Student: An arginine sits at the end of a β-strand in our target, an NAD(P)-binding domain-containing protein from Streptomyces, and a 63-residue minibinder lies against that strand.

The target sequence is MRDPERLAGAPAARIVRGEPFEEGKVSEALAGADAAVIAYALRGGRRNVPLYFRGTRTIVDAMRRARVPRLLVLSEAAYGPHTAGPLNRTVSALYRATARPVIRQREEQDAIIAASGLDWTIVRPVILVEGPAHGHRRAPFTPHHSRAPRTTYADLAHVLLDALDDPATYRRDLYP

The binder starts as MKKYYKFYDENGKVVAKLPADDEEFKKPVKKSRELRKKYKRVEIMLFDENGELLPAMFVFKKS

Predicted starting complex, target first:
Amino acid sequence: MRDPERLAGAPAARIVRGEPFEEGKVSEALAGADAAVIAYALRGGRRNVPLYFRGTRTIVDAMRRARVPRLLVLSEAAYGPHTAGPLNRTVSALYRATARPVIRQREEQDAIIAASGLDWTIVRPVILVEGPAHGHRRAPFTPHHSRAPRTTYADLAHVLLDALDDPATYRRDLYP
Amino acid sequence: MKKYYKFYDENGKVVAKLPADDEEFKKPVKKSRELRKKYKRVEIMLFDENGELLPAMFVFKKS
Repeated sequence: MRDPERLAGAPAARIVRGEPFEEGKVSEALAGADAAVIAYALRGGRRNVPLYFRGTRTIVDAMRRARVPRLLVLSEAAYGPHTAGPLNRTVSALYRATARPVIRQREEQDAIIAASGLDWTIVRPVILVEGPAHGHRRAPFTPHHSRAPRTTYADLAHVLLDALDDPATYRRDLYP
Repeated sequence: MKKYYKFYDENGKVVAKLPADDEEFKKPVKKSRELRKKYKRVEIMLFDENGELLPAMFVFKKS
């Protein structure tokens, strides 16, 4: 596709590290922006729990003030309605019982995004690994019903950037 | 070690790493522009010292 106004394929103009997401830095970075992508760690056992709720609220509020409508968020698929199929649902129930604080904050992040009024997309890989990009397919809009595929960091980056300019992904989850 | 950025080319190969210091958006954005002279796509991810993907907000604007 040849579109001179396309955001995909351009490098990020600014990057804000999210420990913590500070309102002033977020607002400054969003000046004149067209879109933002929030990437967050998927591996468990990390101490970044406050960033889901407060960080997401800060970013959403700043985007609304700056009238930046396009938000992509990296999340996960291992809980609630984002899991499909009987085996995966059983694993999700076990995960929820043992990782409740993290999952509750993911759910609160989901709620903040859903209520934001932005053109949001949430990308929900299950397992991230190093590896090559396979690069040619769009991520499904529905959860995987069988064993979840592995997603390389390169595939994840492709999914995020391709969704950036794709209105079909607005207010949708993607399951790479 | 410290937090770092990885830069990926269009084939998913890591083509550069940078320490993630106080100049968060100038260094990695500048590096990405330099790499795009050679590579068709350059994507950035932020990692901690244990290789875990860290929260970051990447901001895009039309050029």

How do the two fit together?

Tutor: That arginine is the target's R17. The binder's fourth strand slots between target stretches A13–G18 and D34–A39, pairing with both through its backbone. Its first helix covers target P11–I15, while its third strand faces the target helix bearing Y153, A157 and L161. All structures and binding changes here are computed from predicted interfaces, not measured.

Student: What does R33P do in the binder's first helix?

Tutor: Predicted affinity falls sharply. Binder R33 only grazes target P11, so there is little contact to lose, yet the variant has no reliable pose. Proline lacks the backbone NH that a helix uses for hydrogen bonding, so it probably disturbs the binder's own structure.

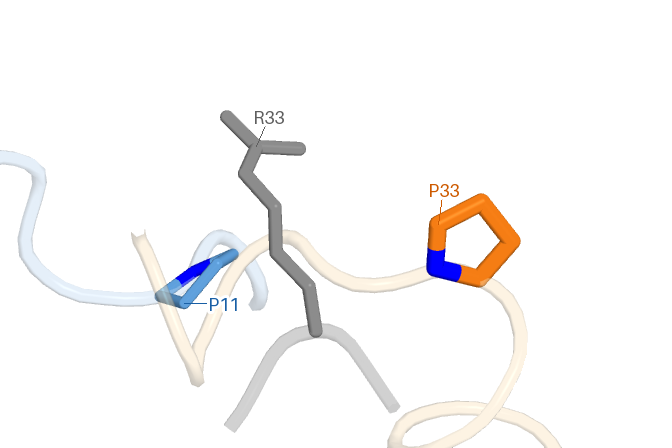
R33P overlaid on the earlier pose near target P11, with the old side chain gray, the new one orange and target residues blue. In every panel, a dashed line is a polar contact in that particular model; the description keeps to bonds found in a majority of the models.

Student: And R36E in that helix, with G51Q in a loop?

Tutor: The pair ranks far worse, with no trustworthy placement. Binder R36 hydrogen-bonds to the backbone of target G9 and rests on P11, and glutamate cannot donate such a bond. Binder G51, just brushing target Y153, may need glycine's flexibility. Either mutation could be responsible.

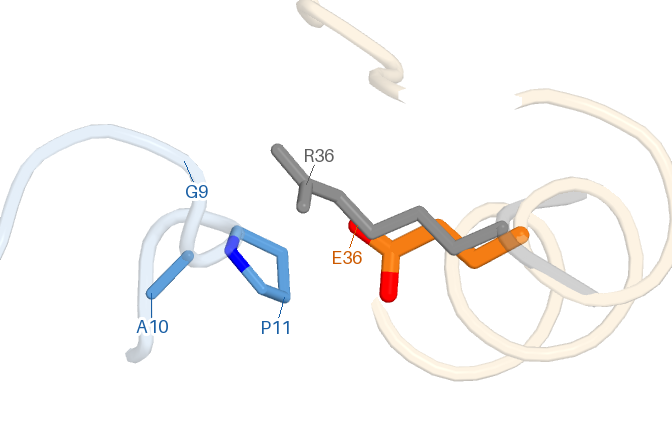
R36E overlaid on the earlier pose beside target G9, A10 and P11.

Student: What about Y8I, N11L, E52W and M57W together?

Tutor: Predicted affinity is much lower, and the pose is uncertain. In the parent sequence, Y8 hydrogen-bonds to target E130, N11 pairs with the backbone of target A133, and E52 leans on target R43. Binder M57 fills a hydrophobic pocket lined by target V16, F21, V26 and I59. Rigid tryptophan may not fit there, though this variant cannot isolate that effect.

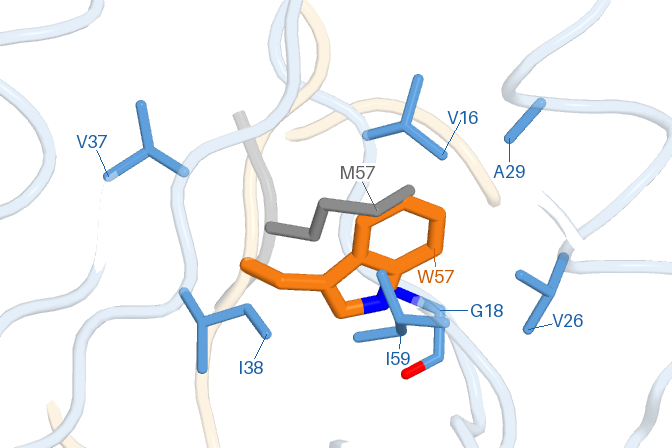
M57W among target V16, V26, A29, I38 and I59.

Student: How does the loop mutation E10T fare with R33Q?

Tutor: It ranks about the same, so the starting design remains the parent sequence. Binder T10 gains a backbone hydrogen bond to target H158, and Q33 skims target P11 as arginine does. Glutamine's tolerance here supports the idea that proline's problem lies in the backbone.

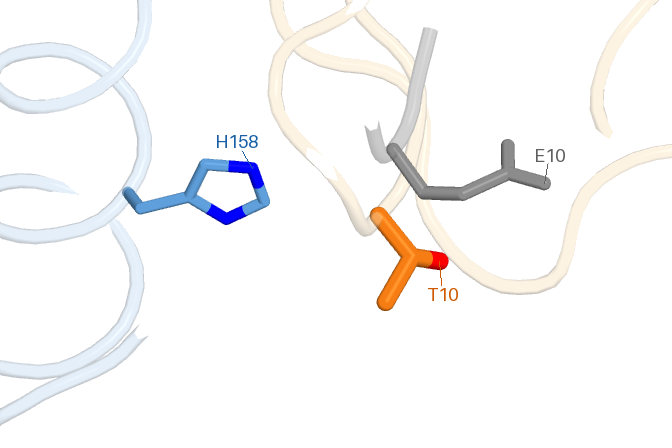
E10T beside target H158.

Student: Suppose we make P55W and F58W, just before and within the fourth strand.

Tutor: Predicted affinity falls steeply. Binder P55 nestles against target G18, F21 and Y40, while F58 lies on target A12 and I15. The variant cannot be placed with confidence. Two bulky rings may crowd the backbone pairing, although their effects are inseparable.

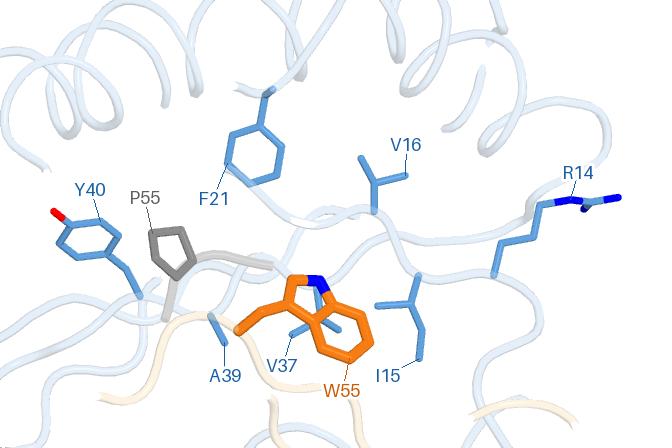
P55W overlaid on the earlier pose near target V16, F21, A39 and Y40.

Student: What happens with K3E, near the binder's N-terminus?

Tutor: Predicted affinity is essentially unchanged, and the mutation is not kept. Binder K3 forms a salt bridge with target E19, whereas E3 pairs with target R17 and R47. With both charges nearby, swapping partners seems to be an even trade in this background.

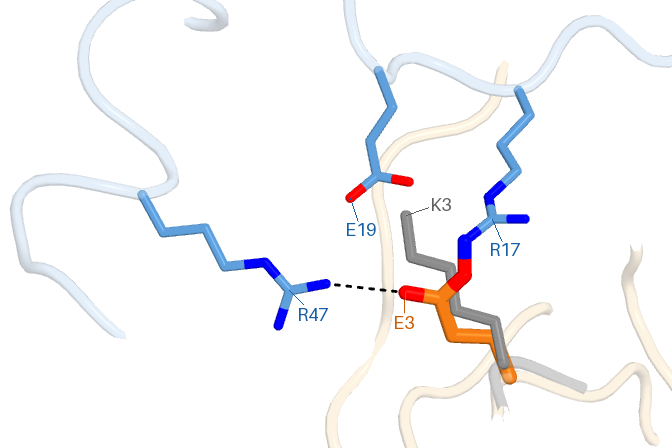
K3E with target R17, E19 and R47.

Student: And A20H, in the loop leading toward the helix?

Tutor: That ranks worse. Binder A20 hydrogen-bonds to target R17 through its backbone. Histidine also bonds to R17 and presses against it, but binder Y5 loses its contact with target I15. The larger side chain may gain locally while unsettling its neighbors.

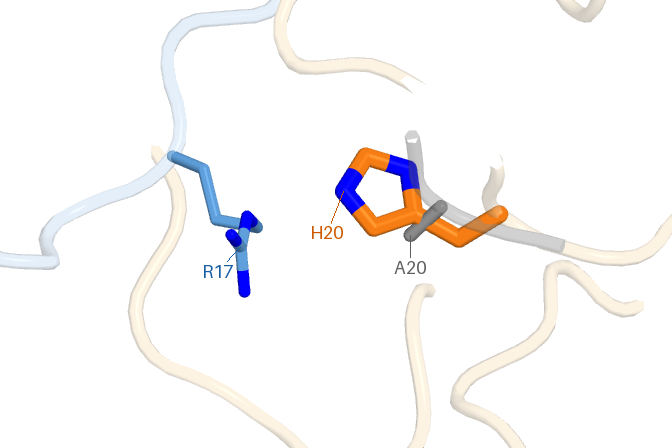
A20H beside target R17.

Student: What of A56V and F60R, both in the fourth strand?

Tutor: Predicted affinity is far lower, with no dependable pose. Binder A56 pairs with the backbone of target A39, and F60 sits among target L7, V37, L161 and L164. Burying a charge in that hydrophobic patch is a plausible cost, but valine's extra bulk could also matter.

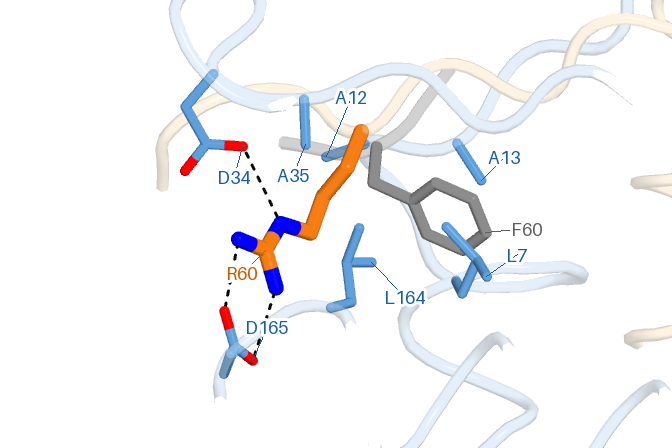
F60R near target L7, A12, A35, L164 and D165.

Student: How about S32Y in the helix, with F58I?

Tutor: Predicted affinity rises, and this variant becomes the parent sequence. Binder S32 hardly reaches target P11, whereas tyrosine spreads over P11, A12 and A13. Binder I58 gives up target A12 but keeps the I15 contact and backbone pairing with V37. The smaller, strand-friendly isoleucine may leave room for tyrosine, though neither can be credited alone. Elsewhere, binder Y5 gains a hydrogen bond to target R17, and binder R41 gains one to the backbone of target L161.

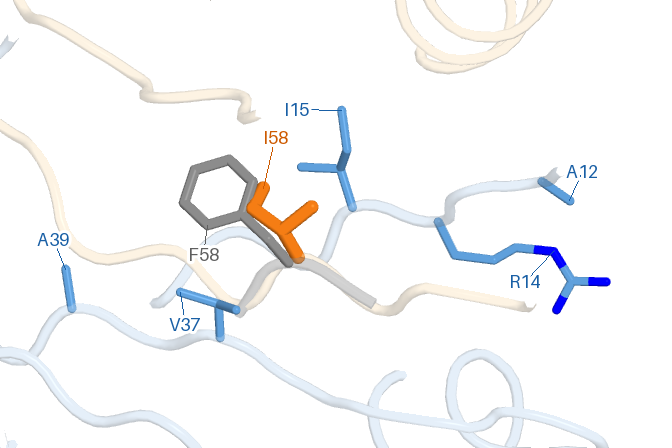
F58I with target A12, R14, I15, V37 and A39.

Student: What does K3E do in this parent sequence?

Tutor: Now it ranks far worse. Binder K3 bridges to target E19 while lying near the like-charged R17. Glutamate pairs with R17 instead, this time without R47, and binder Y5 loses its hydrogen bond to R17. Competition for that arginine is possible, but the contacts do not fully explain so large a drop.

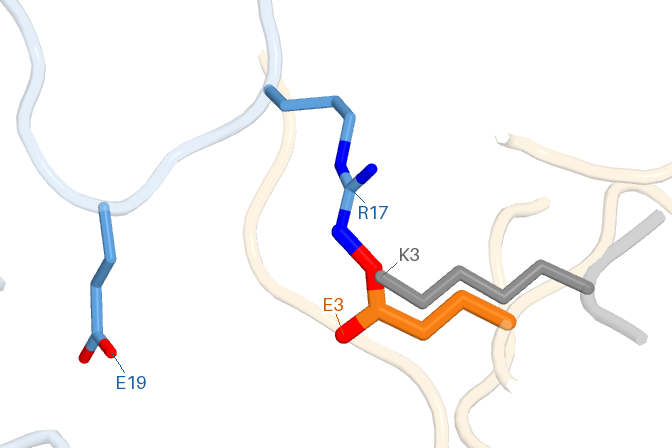
K3E with target R17 and E19.

Student: And R41K, in the loop before the third strand?

Tutor: Predicted affinity falls a long way. Binder R41 rests on target L161 and hydrogen-bonds to its backbone, while the lysine variant has no convincing pose. The charge is preserved, so arginine's reach or broader bonding group may matter in these particular surroundings.

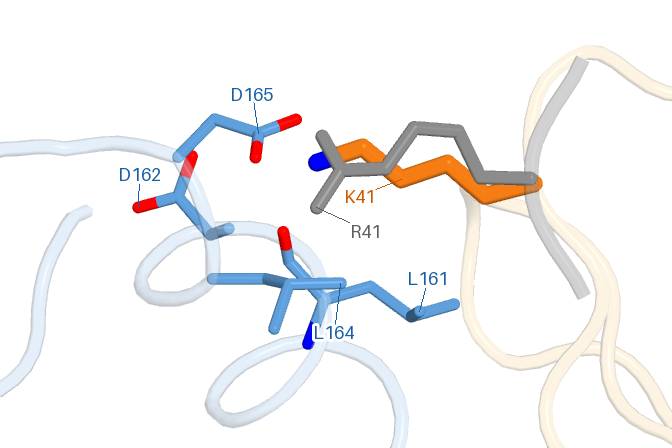
R41K overlaid on the earlier pose near target L161, D162, L164 and D165.

Student: What if Y5Q, in the first strand, accompanies R33Q?

Tutor: The variant ranks much worse and lacks a credible placement. Binder Y5 covers target I15 and hydrogen-bonds to R17, whereas binder R33 is marginal at target P11 and A12. Since R33Q is tolerated alongside E10T, losing the aromatic ring is the likelier cause, though the background differs.

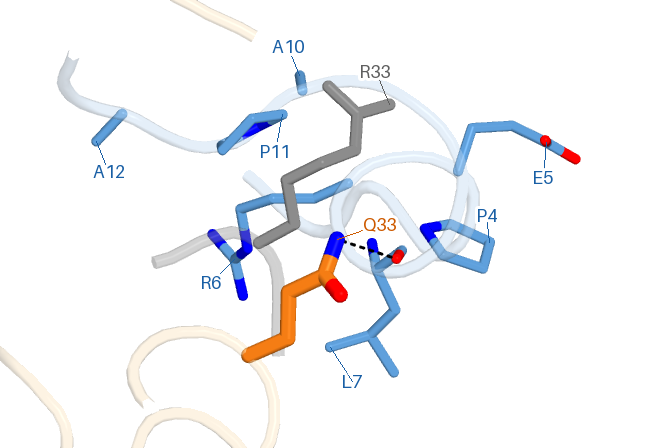
R33Q near target L7, A10, P11 and A12.

Student: How does K3L compare?

Tutor: Predicted affinity is far lower, and the pose is unresolved. Leucine cannot keep binder K3's salt bridge to target E19 and offers this charged patch no polar partner. Still, glutamate's mixed results suggest that the needs of position 3 depend on the rest of the binder.

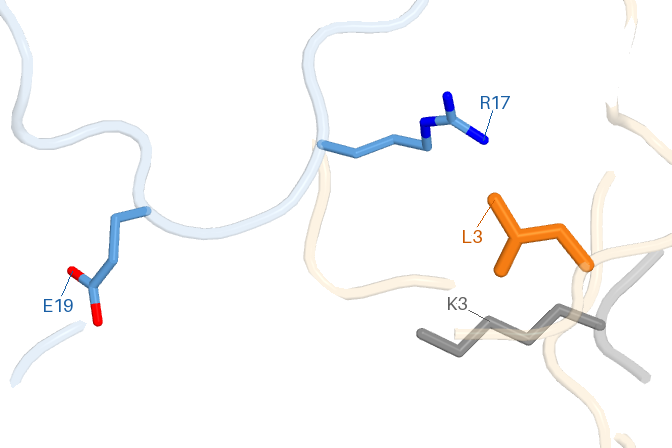
K3L near target R17 and E19.

Student: What about F25T, in the loop just before the helix?

Tutor: It ranks better and joins the parent sequence. Binder F25 has no consistent target contact, but threonine tucks against target I15 and R17. Binder V29 regains its contact with I15, and binder D22 makes a backbone hydrogen bond to R17 as binder D21 and Y5 lose their bonds to it. A small side chain probably lets the loop settle closer.

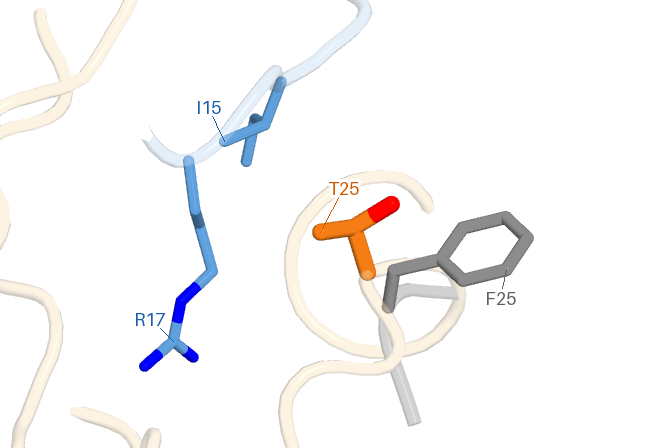
F25T with target I15 and R17.

Student: And F47I in the third strand, with I58L?

Tutor: Predicted affinity drops heavily, leaving no clear pose. Binder F47 lies against target Y153, an aromatic pairing that isoleucine cannot reproduce. Binder I58 touches target I15 and pairs with V37, and leucine changes its shape and is less suited to strands. The loss could come from either or both.

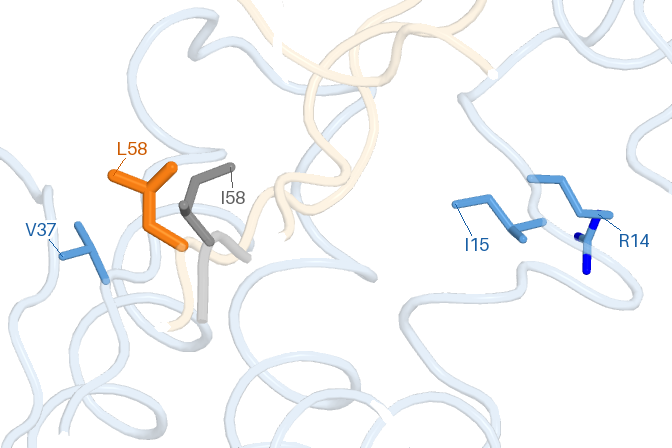
I58L with target R14, I15 and V37.

Student: What follows from M45L in the third strand and S63G at the C-terminus?

Tutor: Predicted affinity is higher, so both are carried forward. Binder M45 sits against target Y153, L156 and A157, while leucine only brushes Y153 and L156. Binder position 63 grazes target P11 before and after. The contacts do not explain this gain.

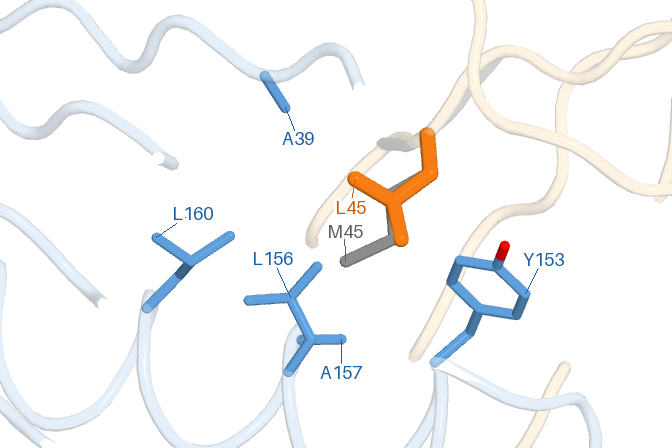
M45L with target A39, Y153, L156, A157 and L160.

Student: How do the loop mutations K3Y and L53H fare?

Tutor: Together they rank far worse, with no reliable placement. Binder K3 now lies near target R17 without its E19 salt bridge, so losing that bridge is no explanation. Binder L53 leans on target Y153, where a more polar histidine may fit poorly, but the mutations cannot be separated.

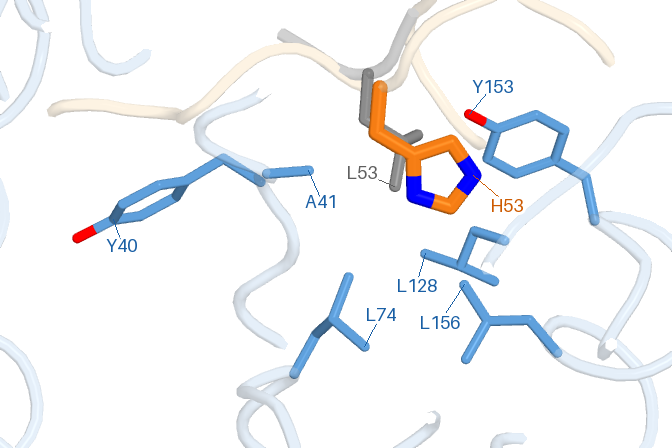
L53H overlaid on the earlier pose near target Y40, L128, Y153 and L156.

Student: What about R41K, E43M, F60I and G63N together?

Tutor: Predicted affinity rises, and all four are kept. Binder M43 adds target V37 to glutamate's contacts with A157, L160 and L161, placing a nonpolar side chain on a nonpolar surface. Binder I60 lets go of target A13 and V37 but retains L164 and the backbone pairing with D34 and A35. Binder N63 rests on target G9.

In the parent sequence, R41 has come to lie near target R2 and R6. K41 avoids those like charges and hydrogen-bonds to the backbone of target L161. Given its earlier result alone, lysine's value seems to depend on context, and no single mutation can claim the gain.

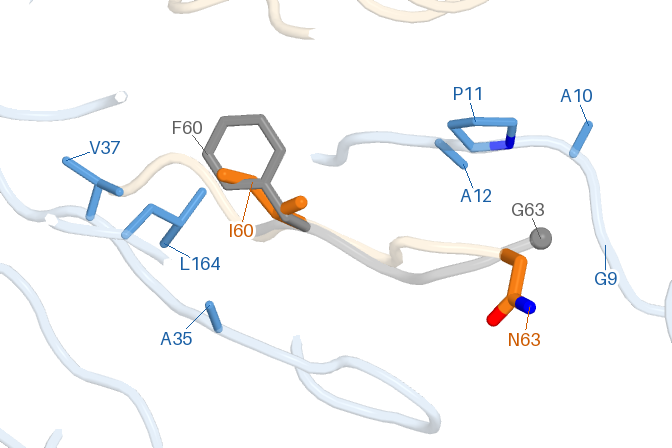
F60I and G63N with target G9, P11, A35, V37 and L164.

Student: Which design comes out best overall?

Tutor: That variant, which ranks far better than the start and has a confidently predicted interface. It carries F25T, S32Y, R41K, E43M, M45L, F58I, F60I and, by way of glycine, S63N.

Its sequence is MKKYYKFYDENGKVVAKLPADDEETKKPVKKYRELRKKYKKVMILLFDENGELLPAMIVIKKN

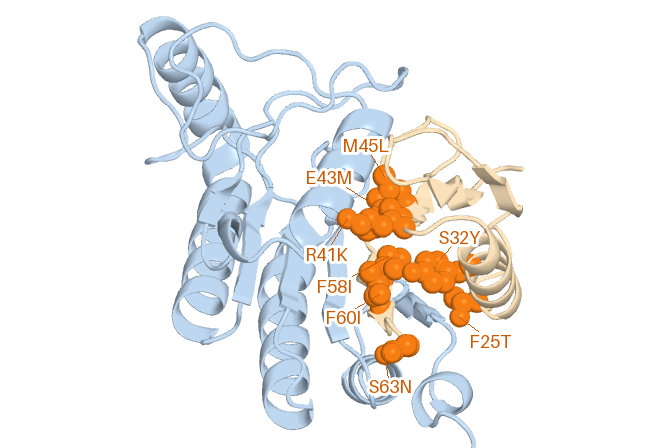
The whole final complex, with the target pale blue, the binder pale orange and side chains that differ from the start as orange spheres.

Student: So what does this target want from a binder?

Tutor: The predictions favor a strand, binder positions 56–61, whose backbone pairs with the target on both sides. It carries methionine at 57 in the pocket by target V16, F21 and I59, and compact hydrophobic residues at 58 and 60. Around target A12–R17, they favor a small residue at binder position 25, tyrosines at 5 and 32, and loop backbone bonds to R17. Against the target helix, the best design uses nonpolar M43, F47 and L53. Apart from T25, these preferences rest on combined mutations or retained contacts.

The predictions argue against proline at binder position 33 and histidine at 20 and, less certainly, against tryptophan along the pairing strand, charge at 60 or an acid at 36. They favor keeping lysine at 3, and judging any substitution there or at 41 in the context of the whole binder.